Designing a small binder for a Streptomyces dehydratase

A tryptophan on one strand of our target, beta-hydroxyacyl-ACP dehydratase from Streptomyces, offers a broad aromatic face to a binder. Arginines line the strand, and short helices and histidine-bearing loops complete the site. Every structure and outcome here is computed, with no affinity measured.

The target sequence: MSTATEVGTRAEVPHGFDRLVELVPGERAVAVRNIPATLPVFDHHFPRHPILPGVLLLESMADLAKAVAGGDPAGWRLASVRGVRWKHFVAPGDQVEITVEVTARTQQTTDVRTTARVEGRVVAAARLLTLVSADEPREGTA

Our starting binder, with 83 residues and four helices: SDPLIDKFFEKLEGEEITEEAFKELLSIQKKILRVELKLRSGKNREELEKELERLMKELVEAAKKHFPAFKNNPEFDKYVAYL

Backbone model:
Amino acid sequence: MSTATEVGTRAEVPHGFDRLVELVPGERAVAVRNIPATLPVFDHHFPRHPILPGVLLLESMADLAKAVAGGDPAGWRLASVRGVRWKHFVAPGDQVEITVEVTARTQQTTDVRTTARVEGRVVAAARLLTLVSADEPREGTA
Amino acid sequence: SDPLIDKFFEKLEGEEITEEAFKELLSIQKKILRVELKLRSGKNREELEKELERLMKELVEAAKKHFPAFKNNPEFDKYVAYL
């Protein structure tokens, strides 16, 4: 039985997020991450112009993709990202809404499209983010 | 905004961010975060500021290693920190 439409009471909020808006396992998810003004990165990145580094936003996108892919999130690792577009900077106090949509799946991989929005405006997107199963040995196991 | 930063991100869109690139860049940014947090204590300021400067250079070198579009274009070096 699918729990795809039951948000809040049955689905755990994915690691690194403050609220889960929607989860359709294997298909899509939407979650919110608040960006605290107290993050140390804003002390020096940049004076009078605080901006969240893009790779931290990519980390959030990948984490939500793992939640959509299902199972233990540690069972997935990021293989690659292509077509990353940075349209607007993310600033202290922003609420970032991340949407992940599965575009292709094999036994070992999950491909997604991702979008990040602040106040409804797209701030970043990735055309193709690929997860690969971490349970499969990369080299000989002990 | 700054047209060079727009060009920087346009070129980055054409690059693949591999697992190795993502892990290295994220690791360096996390180290920068830890140094920035330590700077709030007010102790060891000179040492920590030198470490922060070193980590920023390390971030630039990692970006050049992983993204050929930036290897021979030093005008983009200062925008790597946005990543």

Each round makes substitutions in the binder and compares the result with the working design, the best so far.

Say we engineer Phe9→Tyr, Leu12→Gln and Leu33→Lys into the binder: gain, loss or no real change? A predicted loss. On helix 1, Tyr9 keeps the target's Trp86 and Phe89, but Gln12 only grazes Trp86, which leucine rested against. On helix 2, Lys33 gives up the target's Val41 and approaches its like-charged Arg33. The binder shifts, plausibly because greasy contacts have turned polar, and we keep the starting design.

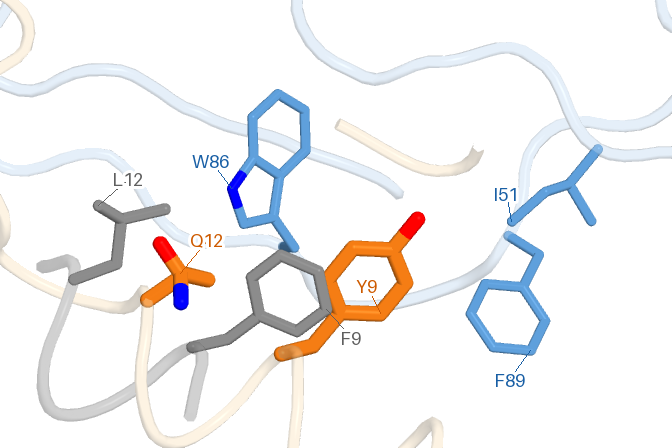
Phe9→Tyr and Leu12→Gln near the target's Trp86 and Phe89, with old side chains gray, new ones orange and target residues blue. Each close-up shows one of several predicted models, with close polar atoms joined by dashes; the text counts only contacts that most of the models share.

Are Phe9→Ile and Ile17→Thr expected to enhance or reduce affinity? To reduce it sharply. Ile9 reaches the target's Trp86 but no longer Phe89. In the loop after helix 1, Thr17 touches the target's Val81 but loses isoleucine's backbone hydrogen bond to it. Such bonds fix a loop against a strand, so that loss may matter.

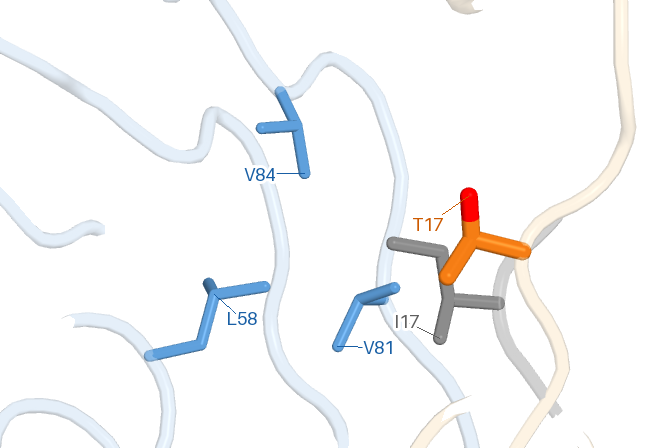
Ile17→Thr with the target's Leu58, Val81 and Val84.

Do Phe9→Asp, Glu36→Val and Leu83→Phe leave binding better or worse? Neither; it is predicted to be about equal. Asp9 trades the target's Phe89 for a salt bridge with Arg85 and a hydrogen bond to Trp86's backbone. Val36, on helix 2, loses its bond to the target's Val41 backbone, while the terminal Phe83 reaches Trp86. Gains may offset losses, and we carry nothing forward.

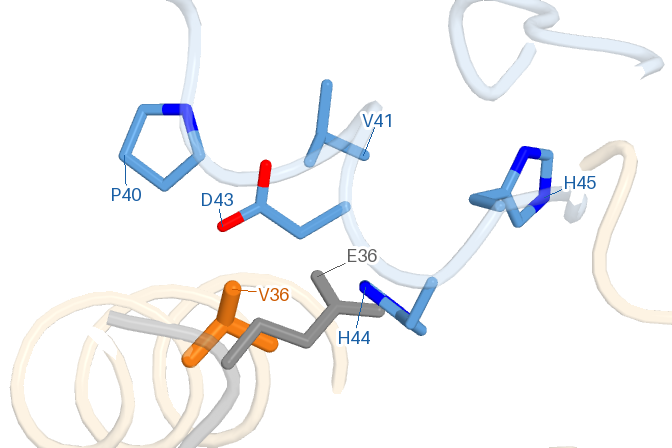
Glu36→Val beside the target's Pro40, Val41, Asp43, His44 and His45.

Could Glu16→Asp and Ile17→Ser give a tighter hold? No, the modelled hold is much looser. The shorter Asp16 loses the target's Ser80 and the salt bridge to Arg82. Ser17 bonds to the backbone of the target's Val84 instead of Val81. Again the loop's backbone pairing is gone, suggesting that its alignment matters.

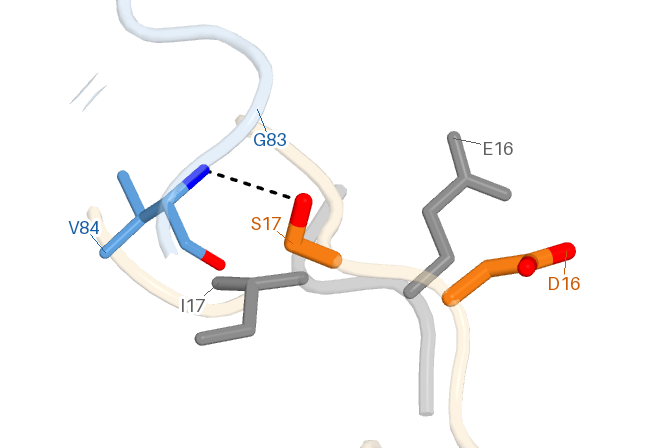
Ile17→Ser and Glu16→Asp near the target's Gly83 and Val84, with the old binder laid onto the new pose.

Are Leu33→Met, Ala69→Val and Ala81→Pro likely to be harmful? No, they are predicted to help. The longer, flexible Met33 covers the target's Pro40 as well as Val41. On helix 4, Pro81 replaces a backbone hydrogen bond to the target's His45 with packing, and keeps Phe46. Loop residue 69 has no lasting target contact either way. Closer nonpolar fit may explain the gain, though we cannot divide the credit. All three enter the working design.

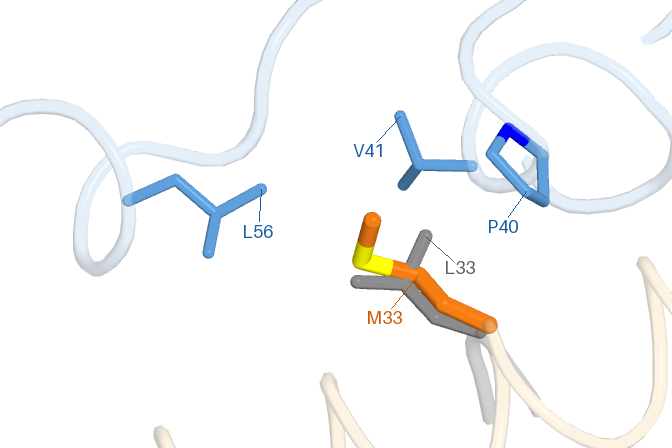
Leu33→Met with the target's Pro40, Val41 and Leu56.

Does a variant with Ile32→Met, Glu36→Gln and Met56→Ser retain, exceed or fall short of that binding? It retains it, by prediction. Met32 on helix 2 and Ser56 on helix 3 let go of the target's His45. Gln36 loses hydrogen bonds to His44 and His45 but still lies against that target loop. These contacts seem dispensable, yet nothing improves, so the working design stands.

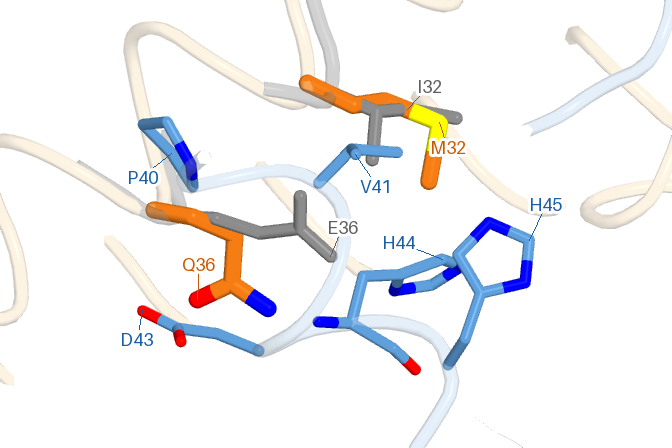
Glu36→Gln and Ile32→Met by the target's Pro40, Asp43, His44 and His45.

Suppose we introduce Glu19→Trp, Leu39→Gln and Leu83→Gln: gain, loss or little change? A large computed loss. At the start of helix 2, Trp19 keeps the backbone bond to the target's Ala79 but cannot replace glutamate's salt bridge to Arg77. Gln39 loses a faint touch on the target's His44, and Gln83 swaps packing on Val55 for a backbone bond. The missing charge pair and the polar terminus are both plausible causes.

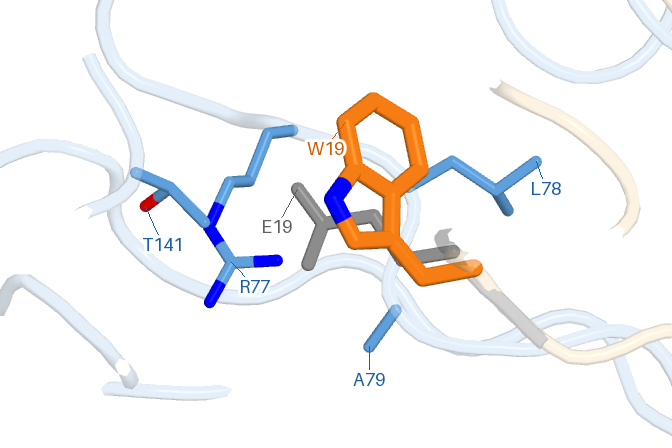
Glu19→Trp with the target's Arg77, Leu78 and Ala79.

Should Ile5→Leu, Glu36→Met and Met56→His raise or lower affinity? They are expected to do neither. Leu5, on helix 1, meets the target's Phe89 as isoleucine did, and His56 merely brushes His44. Met36 gives up glutamate's hydrogen bonds but still lies on the target's Pro40 and His44, again suggesting that position 36 needs no charge. We adopt none of them.

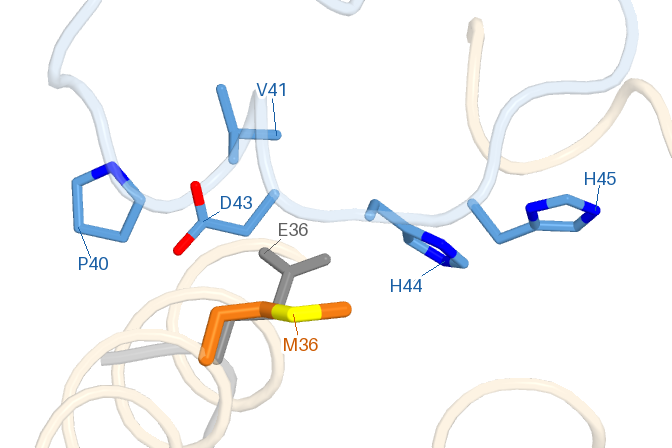
Glu36→Met beside the target's Pro40, Asp43, His44 and His45.

Is binding better or worse with Glu13→Trp and Gln29→Leu? Worse, in the model. On helix 1, Trp13 touches the target's Val84 and Arg85 but offers that arginine no opposite charge. Midway along helix 2, Leu29 loses the hydrogen bond to the target's His45 and exchanges Val55 for Leu56. Both substitutions remove polar groups, and either could be responsible.

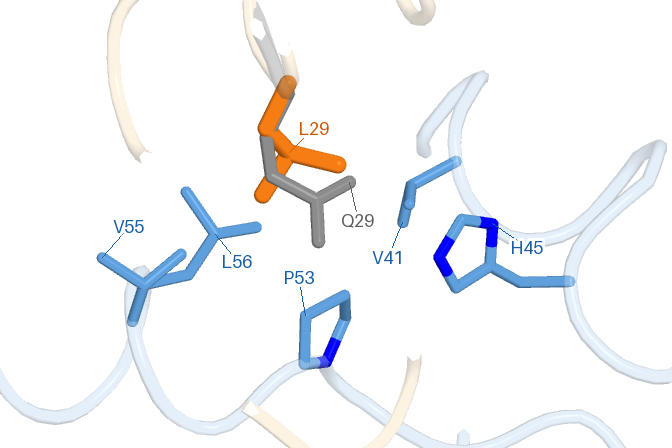
Gln29→Leu among the target's His45, Pro53, Val55 and Leu56.

Could Arg40→Leu and Leu83→Met tighten the hold? No, the predicted hold stays similar. On helix 2, Leu40 forfeits a salt bridge to the target's Asp43 and a hydrogen bond to Thr38's backbone. Met83 makes backbone bonds to the target's Gly54 and Val55. Either these changes cancel or the salt bridge is worth little, and the working design stays.

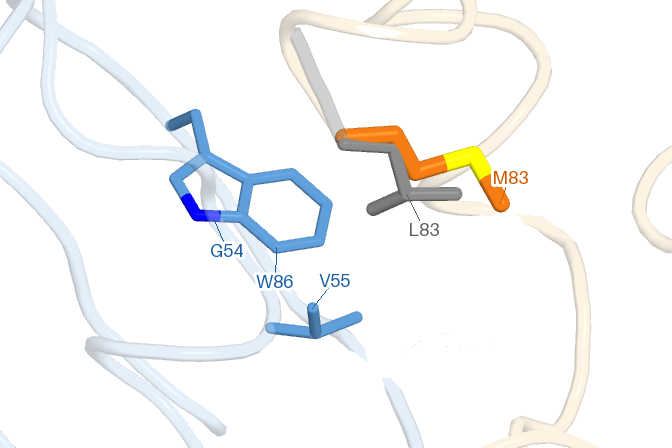
Leu83→Met with the target's Gly54, Val55 and Trp86.

Are Gln29→Thr and Tyr82→Leu likely to do harm? No, they are computed to be neutral. Thr29 loses the bond to the target's His45, so that bond alone probably does not explain the loss with Leu29. On helix 4, Leu82 preserves tyrosine's contacts with the target's Phe46, Ile51 and Gly54, and adds Phe89. A nonaromatic hydrophobe seems adequate here, though we retain tyrosine and glutamine.

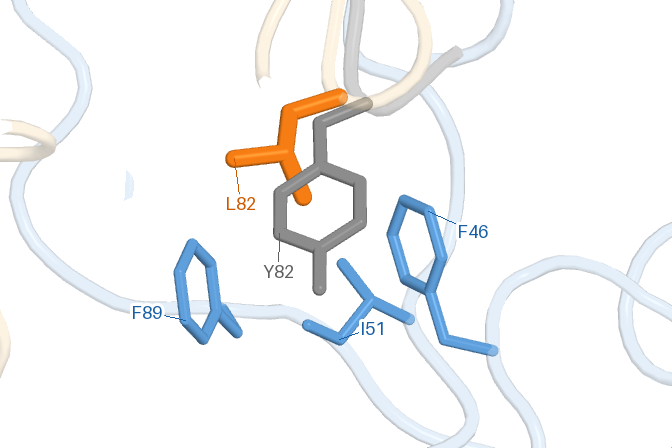
Tyr82→Leu against the target's Phe46, Ile51 and Phe89.

With Phe22→Leu and Met33→Trp, does the binder match, exceed or fall short of the working design? It is predicted to fall short. On helix 2, Phe22 spans the target's Leu58, Glu59 and Leu78; leucine keeps only Leu58 and picks up Val55. Trp33 leaves the target's Pro40 and Val41 for Leu56. One side chain may be too small and the other too bulky.

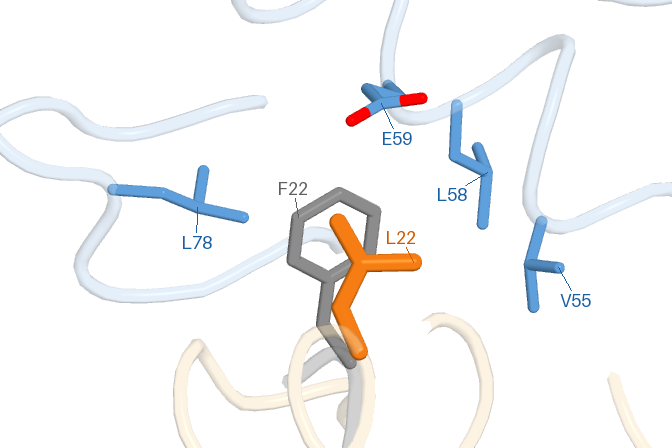
Phe22→Leu with the target's Val55, Leu58, Glu59 and Leu78.

Say we build in Ile5→Leu and Leu83→Phe: gain, loss or no real change? A predicted gain. Leu5 still rests on the target's Phe89. Where Leu83 touched only Val55, Phe83 nestles against the target's Gly54, Val55, Leu58 and Trp86, with backbone bonds to the first two. The ring filling this hydrophobic recess is the likelier cause, though each substitution appeared earlier in a neutral combination and neither is tested alone. Both join the working design.

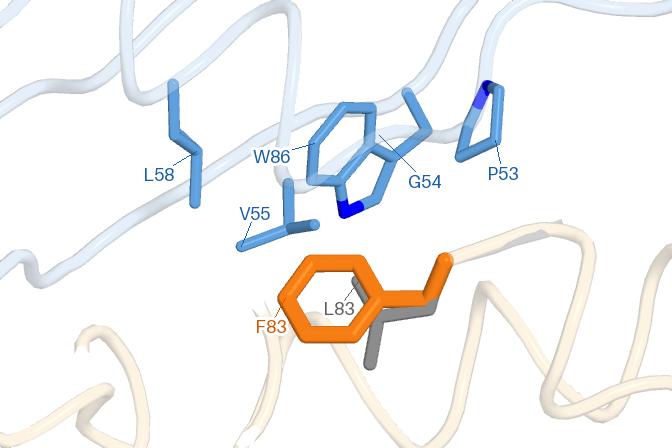
Leu83→Phe among the target's Gly54, Val55, Leu58 and Trp86.

Would Leu26→Asp, Glu36→Phe and Phe83→Tyr enhance or reduce affinity? They are expected to reduce it greatly. On helix 2, Asp26 abandons the target's Val55 and puts negative charge beside its Glu59. Phe36 spreads over the target's histidine loop without glutamate's hydrogen bonds, and Tyr83 stops packing against Gly54 and Leu58. Repulsion and a poorly accommodated hydroxyl are reasonable suspects.

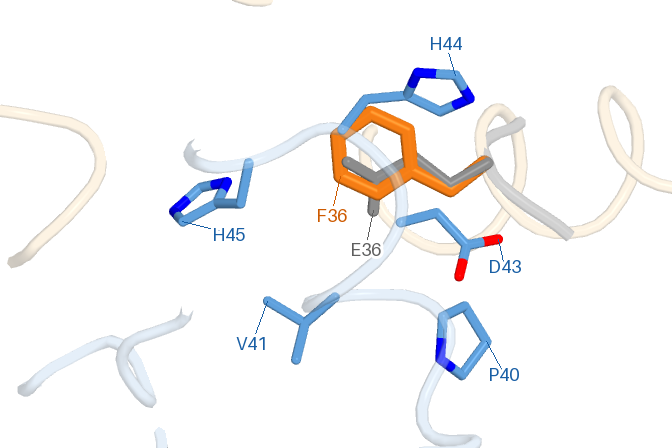
Glu36→Phe over the target's Pro40, Val41, Asp43, His44 and His45.

Do Thr18→Phe, Phe22→Val and Met33→Phe leave us better or worse off? Far worse, by prediction. Loop residue Phe18 settles on the target's Ser80, which threonine only grazed. Val22 keeps the target's Leu78 but loses Val55, Leu58 and Glu59, while Phe33 trades Val41 for Pro40. Shrinking residue 22 again accompanies a loss, but so does making residue 33 aromatic, and we cannot separate them.

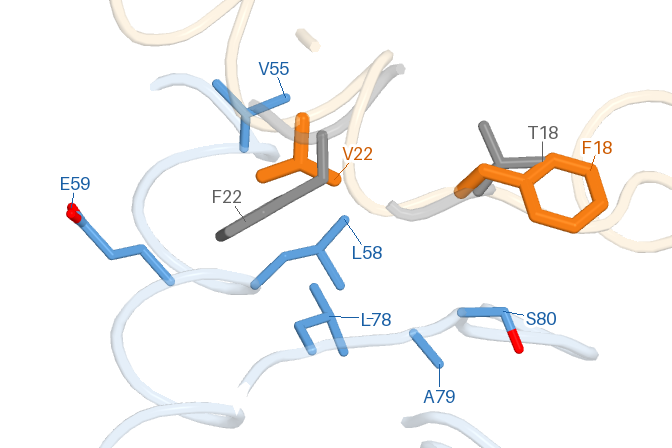
Phe22→Val and Thr18→Phe with the target's Val55, Leu58, Leu78 and Ser80.

Might Phe9→Leu, Gln29→Met and Leu37→Lys give a tighter hold? No, a looser one is predicted. Leu9 keeps the target's Trp86 but loses Phe89, as isoleucine did. Met29 exchanges the bond to the target's His45 for contact with Leu56, and Lys37 on helix 2 still touches Pro40. The binder's Glu13 also loses Trp86, so a loosened helix 1 may contribute.

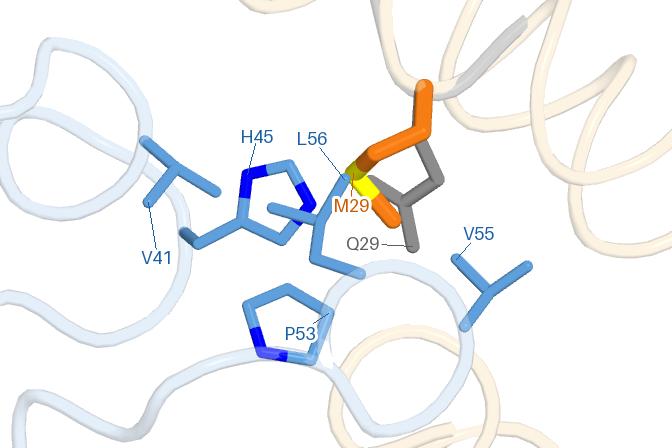
Gln29→Met among the target's His45, Pro53, Val55 and Leu56.

The best design overall carries Ile5→Leu, Leu33→Met, Ala69→Val, Ala81→Pro and Leu83→Phe. It is predicted to bind better than the start, with a confidently modelled interface.

Its sequence: SDPLLDKFFEKLEGEEITEEAFKELLSIQKKIMRVELKLRSGKNREELEKELERLMKELVEAAKKHFPVFKNNPEFDKYVPYF

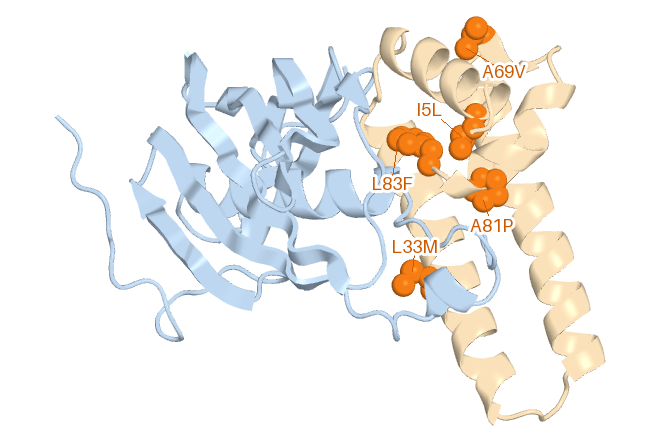
The whole final complex, with the target pale blue, the binder pale orange and side chains that differ from the start as orange spheres.

So what does this target want? The predictions favor a hydrophobic center: binder Phe83 between the target's Val55, Leu58 and Trp86, Phe22 reaching Leu78, Leu26 on Val55, and a flexible Met33 on Val41. Binder Pro81 and a hydrophobe at 82 cover the target's Phe46. On helix 1 they favor Leu5 and Phe9 against the target's Phe89, although Asp9, with its own salt bridge, is tolerated in one combination.

Along the target's strand, they favor binder glutamates at 13, 16 and 19, facing Arg85, Arg82 and Arg77, and Ile17 pairing its backbone with Val81. Binder positions 32, 36, 40 and 56 appear more forgiving. With the caution that substitutions always come in groups, the predictions argue against small polar residues at binder position 17, smaller side chains at 22, an acid at 26, lysine or aromatics at 33, and glutamine or tyrosine at 83.